The target is a nonstructural protein from a Microvirus species, possibly just one domain of it.

Target sequence: MKKLYAIIDTASTLIIGGVHVFAHDAAAIRFFGDLVGDPQTMMGRHPNDHNLLALASLDEETGELLTDGCPSVVVTGAALKASQQQAQEQAERSNG

The site spans helices, strands and loops, and the binder is an antibody Fv.

Starting design: VH: DVHLQESGPGLVKPSQSLSLTCYVTGYSITSDALWTWIRQFPGNKLEWMGYISYKGIVRYNPSLKNRISITRDTSKNQFFLKLNSVTAEDTASYYCAAFILNTQEPKVYWGQGTTLTVSS VL: QIVLTQSPAIMSASPGEKVTLTCSASSTDVDFTVYWYQQKPGSSPKLWIYSTSILASGVPARFSGSGSGTSYSLTISSLEAEDGASYFCHQYENFVWTFGGGTKLEIK

In silico complex, binder last:
Amino acid sequence: MKKLYAIIDTASTLIIGGVHVFAHDAAAIRFFGDLVGDPQTMMGRHPNDHNLLALASLDEETGELLTDGCPSVVVTGAALKASQQQAQEQAERSNG
Amino acid sequence: DVHLQESGPGLVKPSQSLSLTCYVTGYSITSDALWTWIRQFPGNKLEWMGYISYKGIVRYNPSLKNRISITRDTSKNQFFLKLNSVTAEDTASYYCAAFILNTQEPKVYWGQGTTLTVSS
Amino acid sequence: QIVLTQSPAIMSASPGEKVTLTCSASSTDVDFTVYWYQQKPGSSPKLWIYSTSILASGVPARFSGSGSGTSYSLTISSLEAEDGASYFCHQYENFVWTFGGGTKLEIK
């Protein structure tokens, strides 16, 4: 079983870029988090305007797409950026 | 705010079926949630039993698949659990819950729970 | 089906201590995410941490979540008396939801 993900622009409500396939949410969050943490990307400059969605699951044996009805929000860019900043601050206190 | 309330018999004999109703107020069960049954055993272990989505899609815990049924009545804004062939191991507190996963932060609302005892 | 193990079942600590609660997956070669719930006696569980590391609204900043692969943790940087509760980890794979057995955190 694999999952299909996309990044949505919350202002336009449109998916930007492509559909990404990962086995679990953690890989998709890591991918999106690298973008949110990179100031050279739109997600890094505007984390409040981007969310990571899980669109569907793909049964790799049958080719069937499975959903519970609509896409779910895995994490918002804002929440992920805030979590990254909090983790960085805590790590600096522990090392410093 | 979503309010959920469980109702059921409290006591069931072995080999019979239990039936529970979740009364939902403050939110339509056809809007955007996973309408979920979770039980908590003596000793506090939690077990997900299954859900019916707002679109009527049903998912079950594989360990219960042969004896569980989850249904709904959208006109009454209620959803239901039926568990067949109960044993003493089914004695637990039963919760209904709403999982709203299409919002910026997941929202999870639980009922207060109802204790069901399986006893001869 | 994934089994989540939280051990020990009961842990004691004093206010001001750093506390780390663990959640281990029985097996998997893939990264997944965990959710954490806090439950006080007589109450329903409350969502505390989602997507492994994101604090739910209203959760104090002394809490954090981390982990990957088979090992996940909830950390309280400086324990307060109000943090005494049972904590459960939770995940899903292929539309199946699994809870850990819980750790009861007792305040000395």

Numbering runs sequentially along each chain. Binder residues are marked VH or VL, and unmarked residues are the target's. Initially, VH gathers around D68 and C70, while VL reaches from H24 to L80. All structures and effects here are computed, and none is confirmed by experiment. Each step mutates the parent, the best design so far.

## Step 1: VL 54

The mutation is I to Y at VL position 54, where isoleucine rests against V75, A79 and L80. Which binds more tightly, variant or parent?

Prediction: The parent, by a wide margin. The variant finds no reliable placement, perhaps because tyrosine is too bulky for this nonpolar patch.

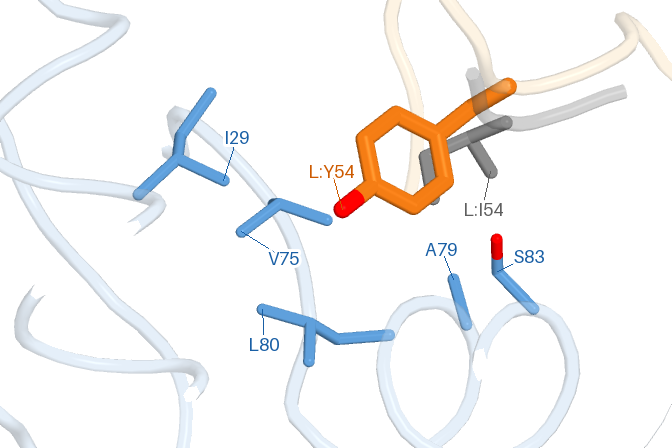
I to Y at VL 54 beside V75, A79 and L80, with the old side chain gray, the new one orange and target residues blue. The close-ups each come from a single predicted structure, whose polar contacts are dashed; the text counts only contacts that most of the models share.

## Step 2: VH 104 and VL 53

Q to E at VH position 104 accompanies S to F at VL position 53. The glutamine touches T76, and the serine grazes S83. How does this pair rate for binding?

Prediction: Highly beneficial, and this becomes the parent. VH E104 keeps the T76 contact, while VL F53 lies against I29, L80 and S83. Burying that largely nonpolar surface plausibly helps, though neither mutation is tested alone.

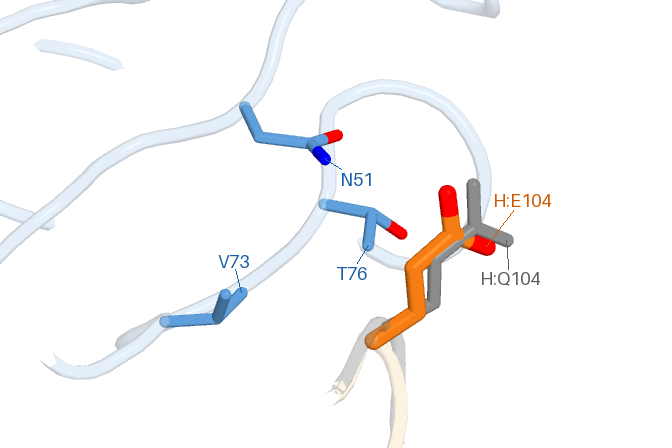
Q to E at VH 104, near N51, V73 and T76.

## Step 3: VH 53 and 102

In VH, S to G at position 53 joins N to Y at position 102. The serine hydrogen-bonds to the D68 backbone, and the asparagine touches C70. How does binding shift, if at all?

Prediction: It shifts downward. The tyrosine reaches L53 and P71, but the glycine makes no lasting contact, and VH Y54 loses its hydrogen bond to the C70 backbone. The new packing may not repay the lost bonds.

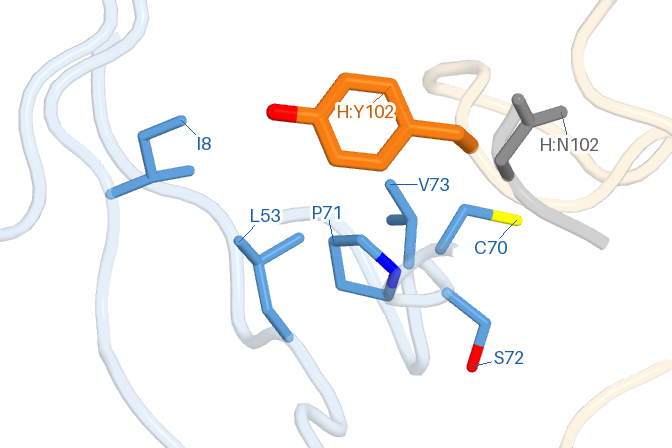
N to Y at VH 102, near L53, C70 and P71.

## Step 4: VL 93

The mutation is E to R at VL position 93. The glutamate forms a salt bridge with K3 and a hydrogen bond with H24, but lies near the like charge of D25. True or false: the variant outperforms the parent?

Prediction: True, and it is carried forward. Arginine leans on H24, VL D31 gains a backbone hydrogen bond with D25, and VL Y92 gains one to H24. Relieving repulsion from D25 may outweigh losing the salt bridge.

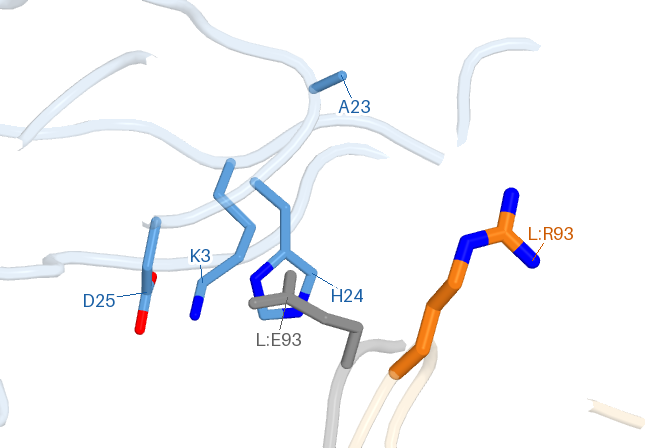
E to R at VL 93, near K3, H24 and D25.

## Step 5: VH 57 and VL 31, 33 and 53

VH takes I to L at position 57, which touches D68. VL takes D to Y at 31, T to D at 33 and F to L at 53. The aspartate bonds backbone to backbone with D25 and A26, the threonine rests on both, and the phenylalanine covers I29, L80 and S83. Is the variant likely to be stickier?

Prediction: No, far less sticky, with no dependable binding geometry. Placing an acid beside D25 is one possible cause, but the mutations cannot be separated.

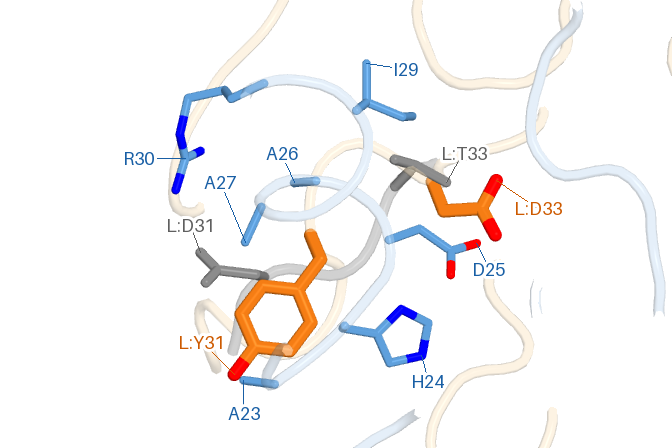
D to Y at VL 31 and T to D at VL 33, overlaid on the parent's pose near H24, D25 and A26.

## Step 6: VH 101 and 102, VL 32 and 93

VH takes L to G at position 101, whose backbone bonds to V73, and N to S at 102, which touches C70. VL takes F to R at 32 and R to G at 93, both positions lying against H24. Which binds more tightly, variant or parent?

Prediction: Neither; they look equivalent, so the parent stays. VH G101 keeps the V73 bond, which needs no side chain, and VH S102 still touches C70. VL R32 hydrogen-bonds to H24 while VL G93 loses contact, so gains and losses may cancel.

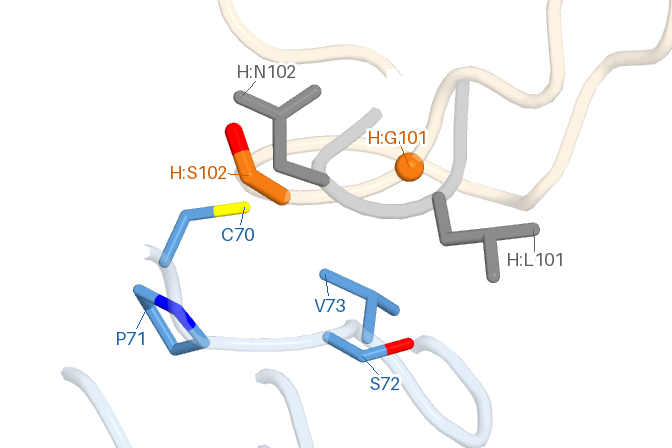
L to G at VH 101 and N to S at VH 102, beside C70 through V73.

## Step 7: VH 104

The mutation is E to L at VH position 104, where glutamate touches T76. How does it rate for binding?

Prediction: Very harmful. Leucine still meets T76, yet VL D31 loses its backbone bonds with D25 and A26. This spot may prefer a polar side chain, though the local contacts do not explain the loss.

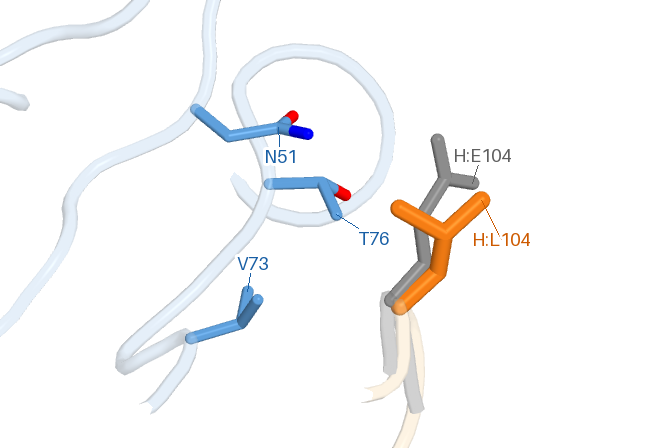
E to L at VH 104, near N51, V73 and T76.

## Step 8: VH 54, 57 and 104, VL 92

VH takes Y to R at position 54, I to L at 57 and E to S at 104, which respectively touch G69 and C70, D68, and T76. VL takes Y to E at 92, where tyrosine hydrogen-bonds to H24 and D25. Which way does binding move, if at all?

Prediction: Upward, giving a new parent. VL E92 bonds to H24 through both backbone and side chain. The new VH residues only brush the target, and VH S53 lets go of D68, while VH D32 gains contact with C70. Pairing glutamate with histidine may help, but this step cannot assign credit.

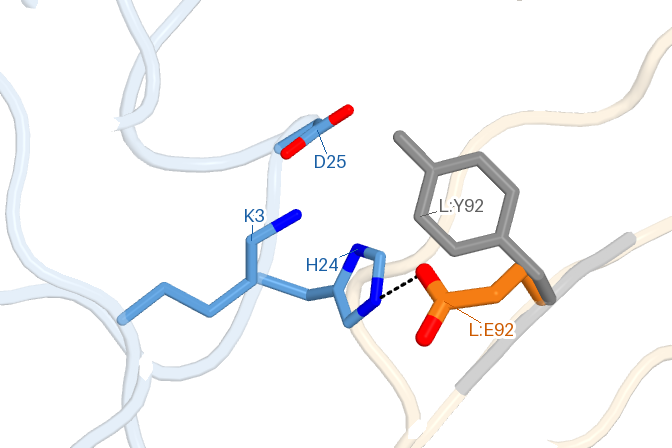
Y to E at VL 92, near K3, H24 and D25.

## Step 9: VH 104 and VL 51

S to Y at VH position 104 comes with S to K at VL position 51. The first serine skims V73 and T76, and the second hydrogen-bonds to the V74 backbone. True or false: the variant outperforms the parent?

Prediction: False, it falls far short and has no trustworthy pose. Either larger side chain could crowd this strand.

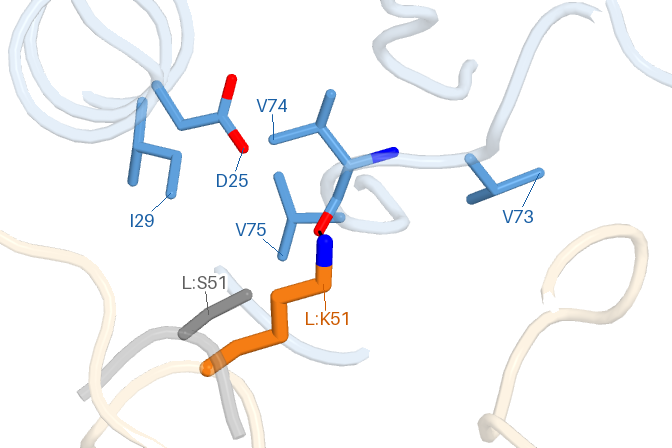
S to K at VL 51, near D25, I29 and V74.

## Step 10: VL 92

The mutation is E to K at VL position 92, where glutamate hydrogen-bonds to H24. Is the binder likely to become stickier?

Prediction: No, much less sticky. Lysine holds no stable contact, the binder shifts, and VL D31 leaves A23 and H24. Lysine cannot accept a hydrogen bond as glutamate does, which may loosen this loop's hold.

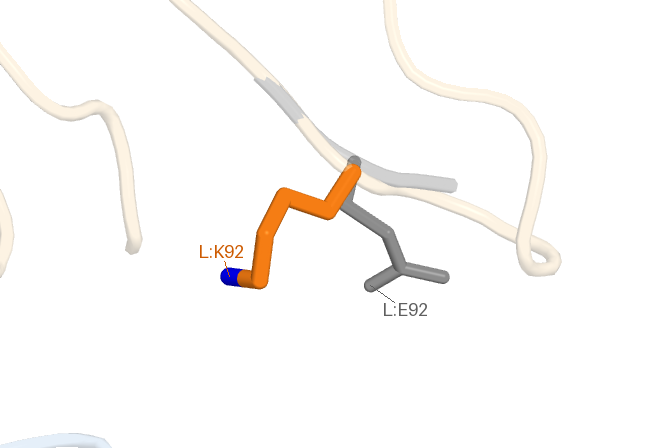
E to K at VL 92, with the parent overlaid on the new pose and no target residue near enough to draw.

## Step 11: VH 34 and 104, VL 53 and 54

VH takes L to F at position 34, against D68, and S to N at 104, near V73 and T76. VL takes F to A at 53, against I29, L80 and S83, and I to S at 54, against A79. Which binds more tightly, variant or parent?

Prediction: The parent, by far. The variant cannot be placed with confidence. Shrinking both VL side chains probably sacrifices nonpolar packing, though the VH mutations may contribute.

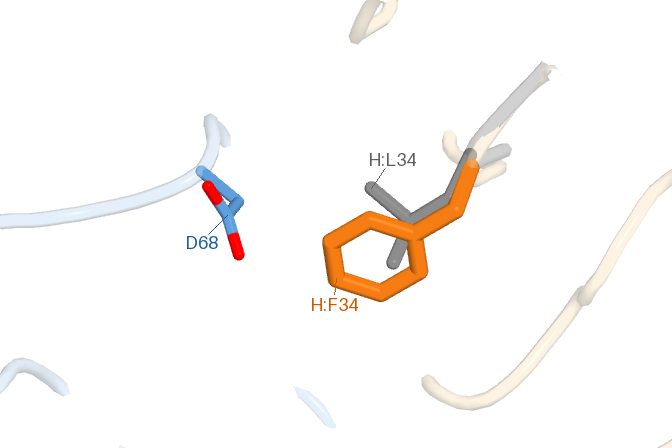
L to F at VH 34, overlaid on the parent's pose beside D68.

## Step 12: VL 94

The mutation is N to D at VL position 94, where asparagine touches M1. How does it rate for binding?

Prediction: Neutral, most likely, and the parent is kept. Aspartate has a similar shape and preserves the M1 contact, so the added charge seems to matter little.

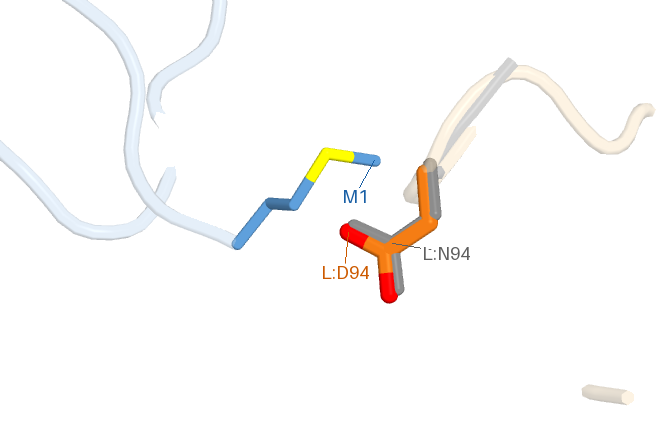
N to D at VL 94, beside M1.

## Step 13: VL 92

E to Y at VL position 92 restores the starting residue in place of the glutamate bonded to H24. How does binding shift, if at all?

Prediction: Sharply downward. Tyrosine bonds to D68 instead, VL R93 leaves H24, and VL D31 loses its backbone-to-backbone bond with D25. Earlier parents accommodate this tyrosine, so glutamate's value probably depends on the accompanying VH mutations.

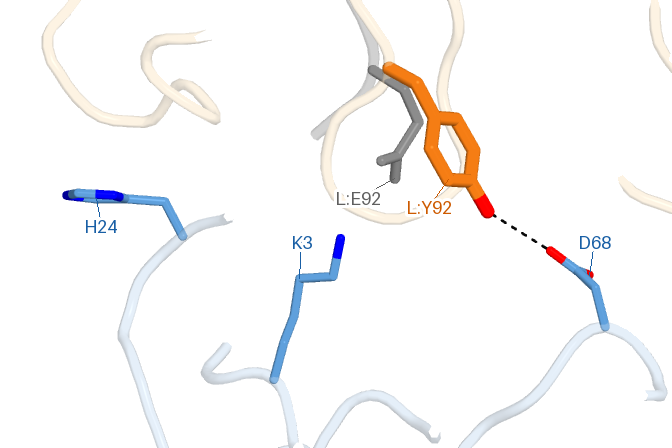
E to Y at VL 92, with K3, H24 and D68.

## Step 14: VL 33 and 50

In VL, T to S at position 33 joins Y to F at framework position 50. The threonine rests on D25 and A26, and the tyrosine just reaches A79. True or false: the variant outperforms the parent?

Prediction: False, it does far worse. Serine only grazes D25, A26 and I29, phenylalanine loses contact, and VL D31 loses its backbone bonds with D25 and A26. The missing methyl, hydroxyl or both may help seat VL.

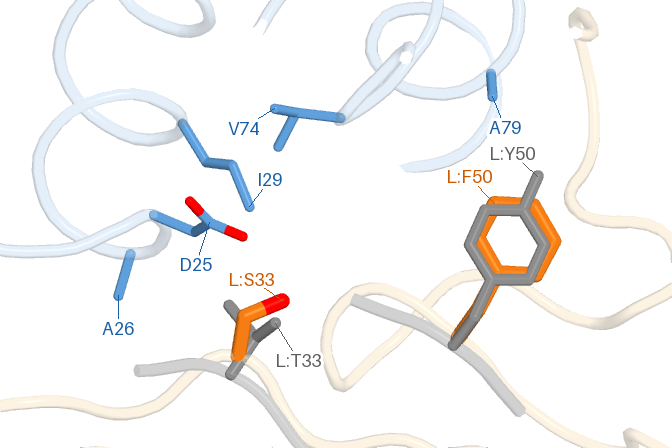
T to S at VL 33 and Y to F at VL 50, near D25, A26, I29 and A79.

## Step 15: VH 32 and VL 32, 53 and 94

VH takes D to I at position 32, which touches C70. VL takes F to H at 32, against H24; F to Q at 53, against I29, L80 and S83; and N to W at 94, against M1. Is the variant likely to be stickier?

Prediction: No, far less sticky, and its placement is uncertain. Polar glutamine may suit I29 and L80 poorly, but any of the mutations could be responsible.

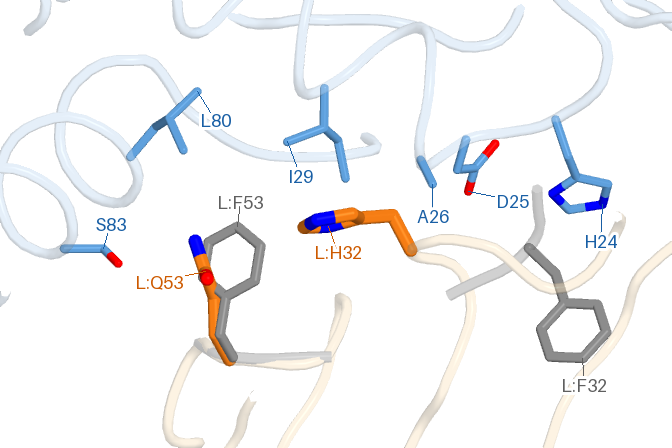
F to Q at VL 53 and F to H at VL 32, overlaid on the parent's pose near H24, I29 and L80.

## Step 16: VH 101 and VL 92

L to F at VH position 101 accompanies E to Y at VL position 92. The leucine's backbone bonds to V73, and the glutamate bonds to H24. Which binds more tightly, variant or parent?

Prediction: The parent, by a large margin. VH F101 retains the V73 bond, while the VL contacts rearrange as in step 13. The tyrosine alone probably suffices to explain the drop.

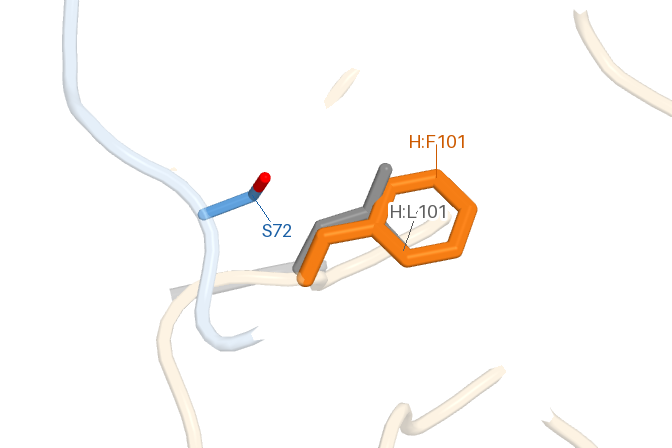
L to F at VH 101, beside S72.

## What the target wants

The best design comes from step 8 and is predicted to bind far better than the start, with a confidently modelled interface. It carries VH R54, L57 and S104, and VL F53, E92 and R93.

Final design: VH: DVHLQESGPGLVKPSQSLSLTCYVTGYSITSDALWTWIRQFPGNKLEWMGYISRKGLVRYNPSLKNRISITRDTSKNQFFLKLNSVTAEDTASYYCAAFILNTSEPKVYWGQGTTLTVSS VL: QIVLTQSPAIMSASPGEKVTLTCSASSTDVDFTVYWYQQKPGSSPKLWIYSTFILASGVPARFSGSGSGTSYSLTISSLEAEDGASYFCHQERNFVWTFGGGTKLEIK

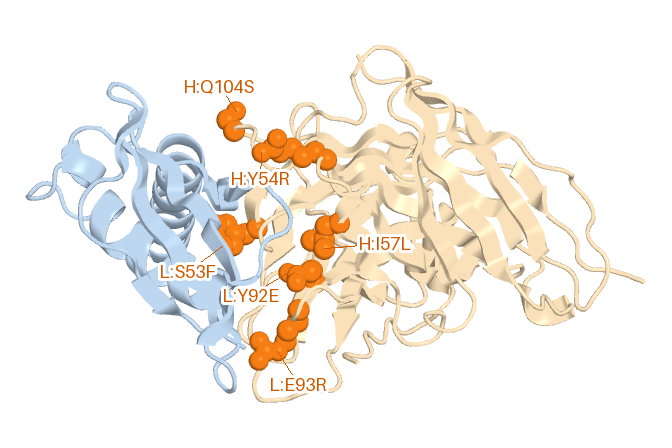
The final complex, with the target pale blue, the binder pale orange and side chains that differ from the start as orange spheres.

Around H24 and D25, the predictions favor glutamate at VL 92 in this background and arginine over glutamate at VL 93, with VL D31 and T33 seated against D25 and A26. Across I29, A79 and L80 they favor nonpolar packing by VL F53 and I54, although the evidence for phenylalanine comes from combined mutations.

The modelled interface also rests on VL S51 bonding to the V74 backbone and on VH Y51 and R59 holding D68, the latter pair untested by mutation. VH 101 bonds to V73 through its backbone with varied side chains, and VL 94 accepts asparagine or aspartate.

The predictions favor keeping VH 104 polar and modest in size. They argue against leucine there, tyrosine at VL 54, lysine or tyrosine at VL 92, and mutations that loosen the backbone bonds to D25 and A26.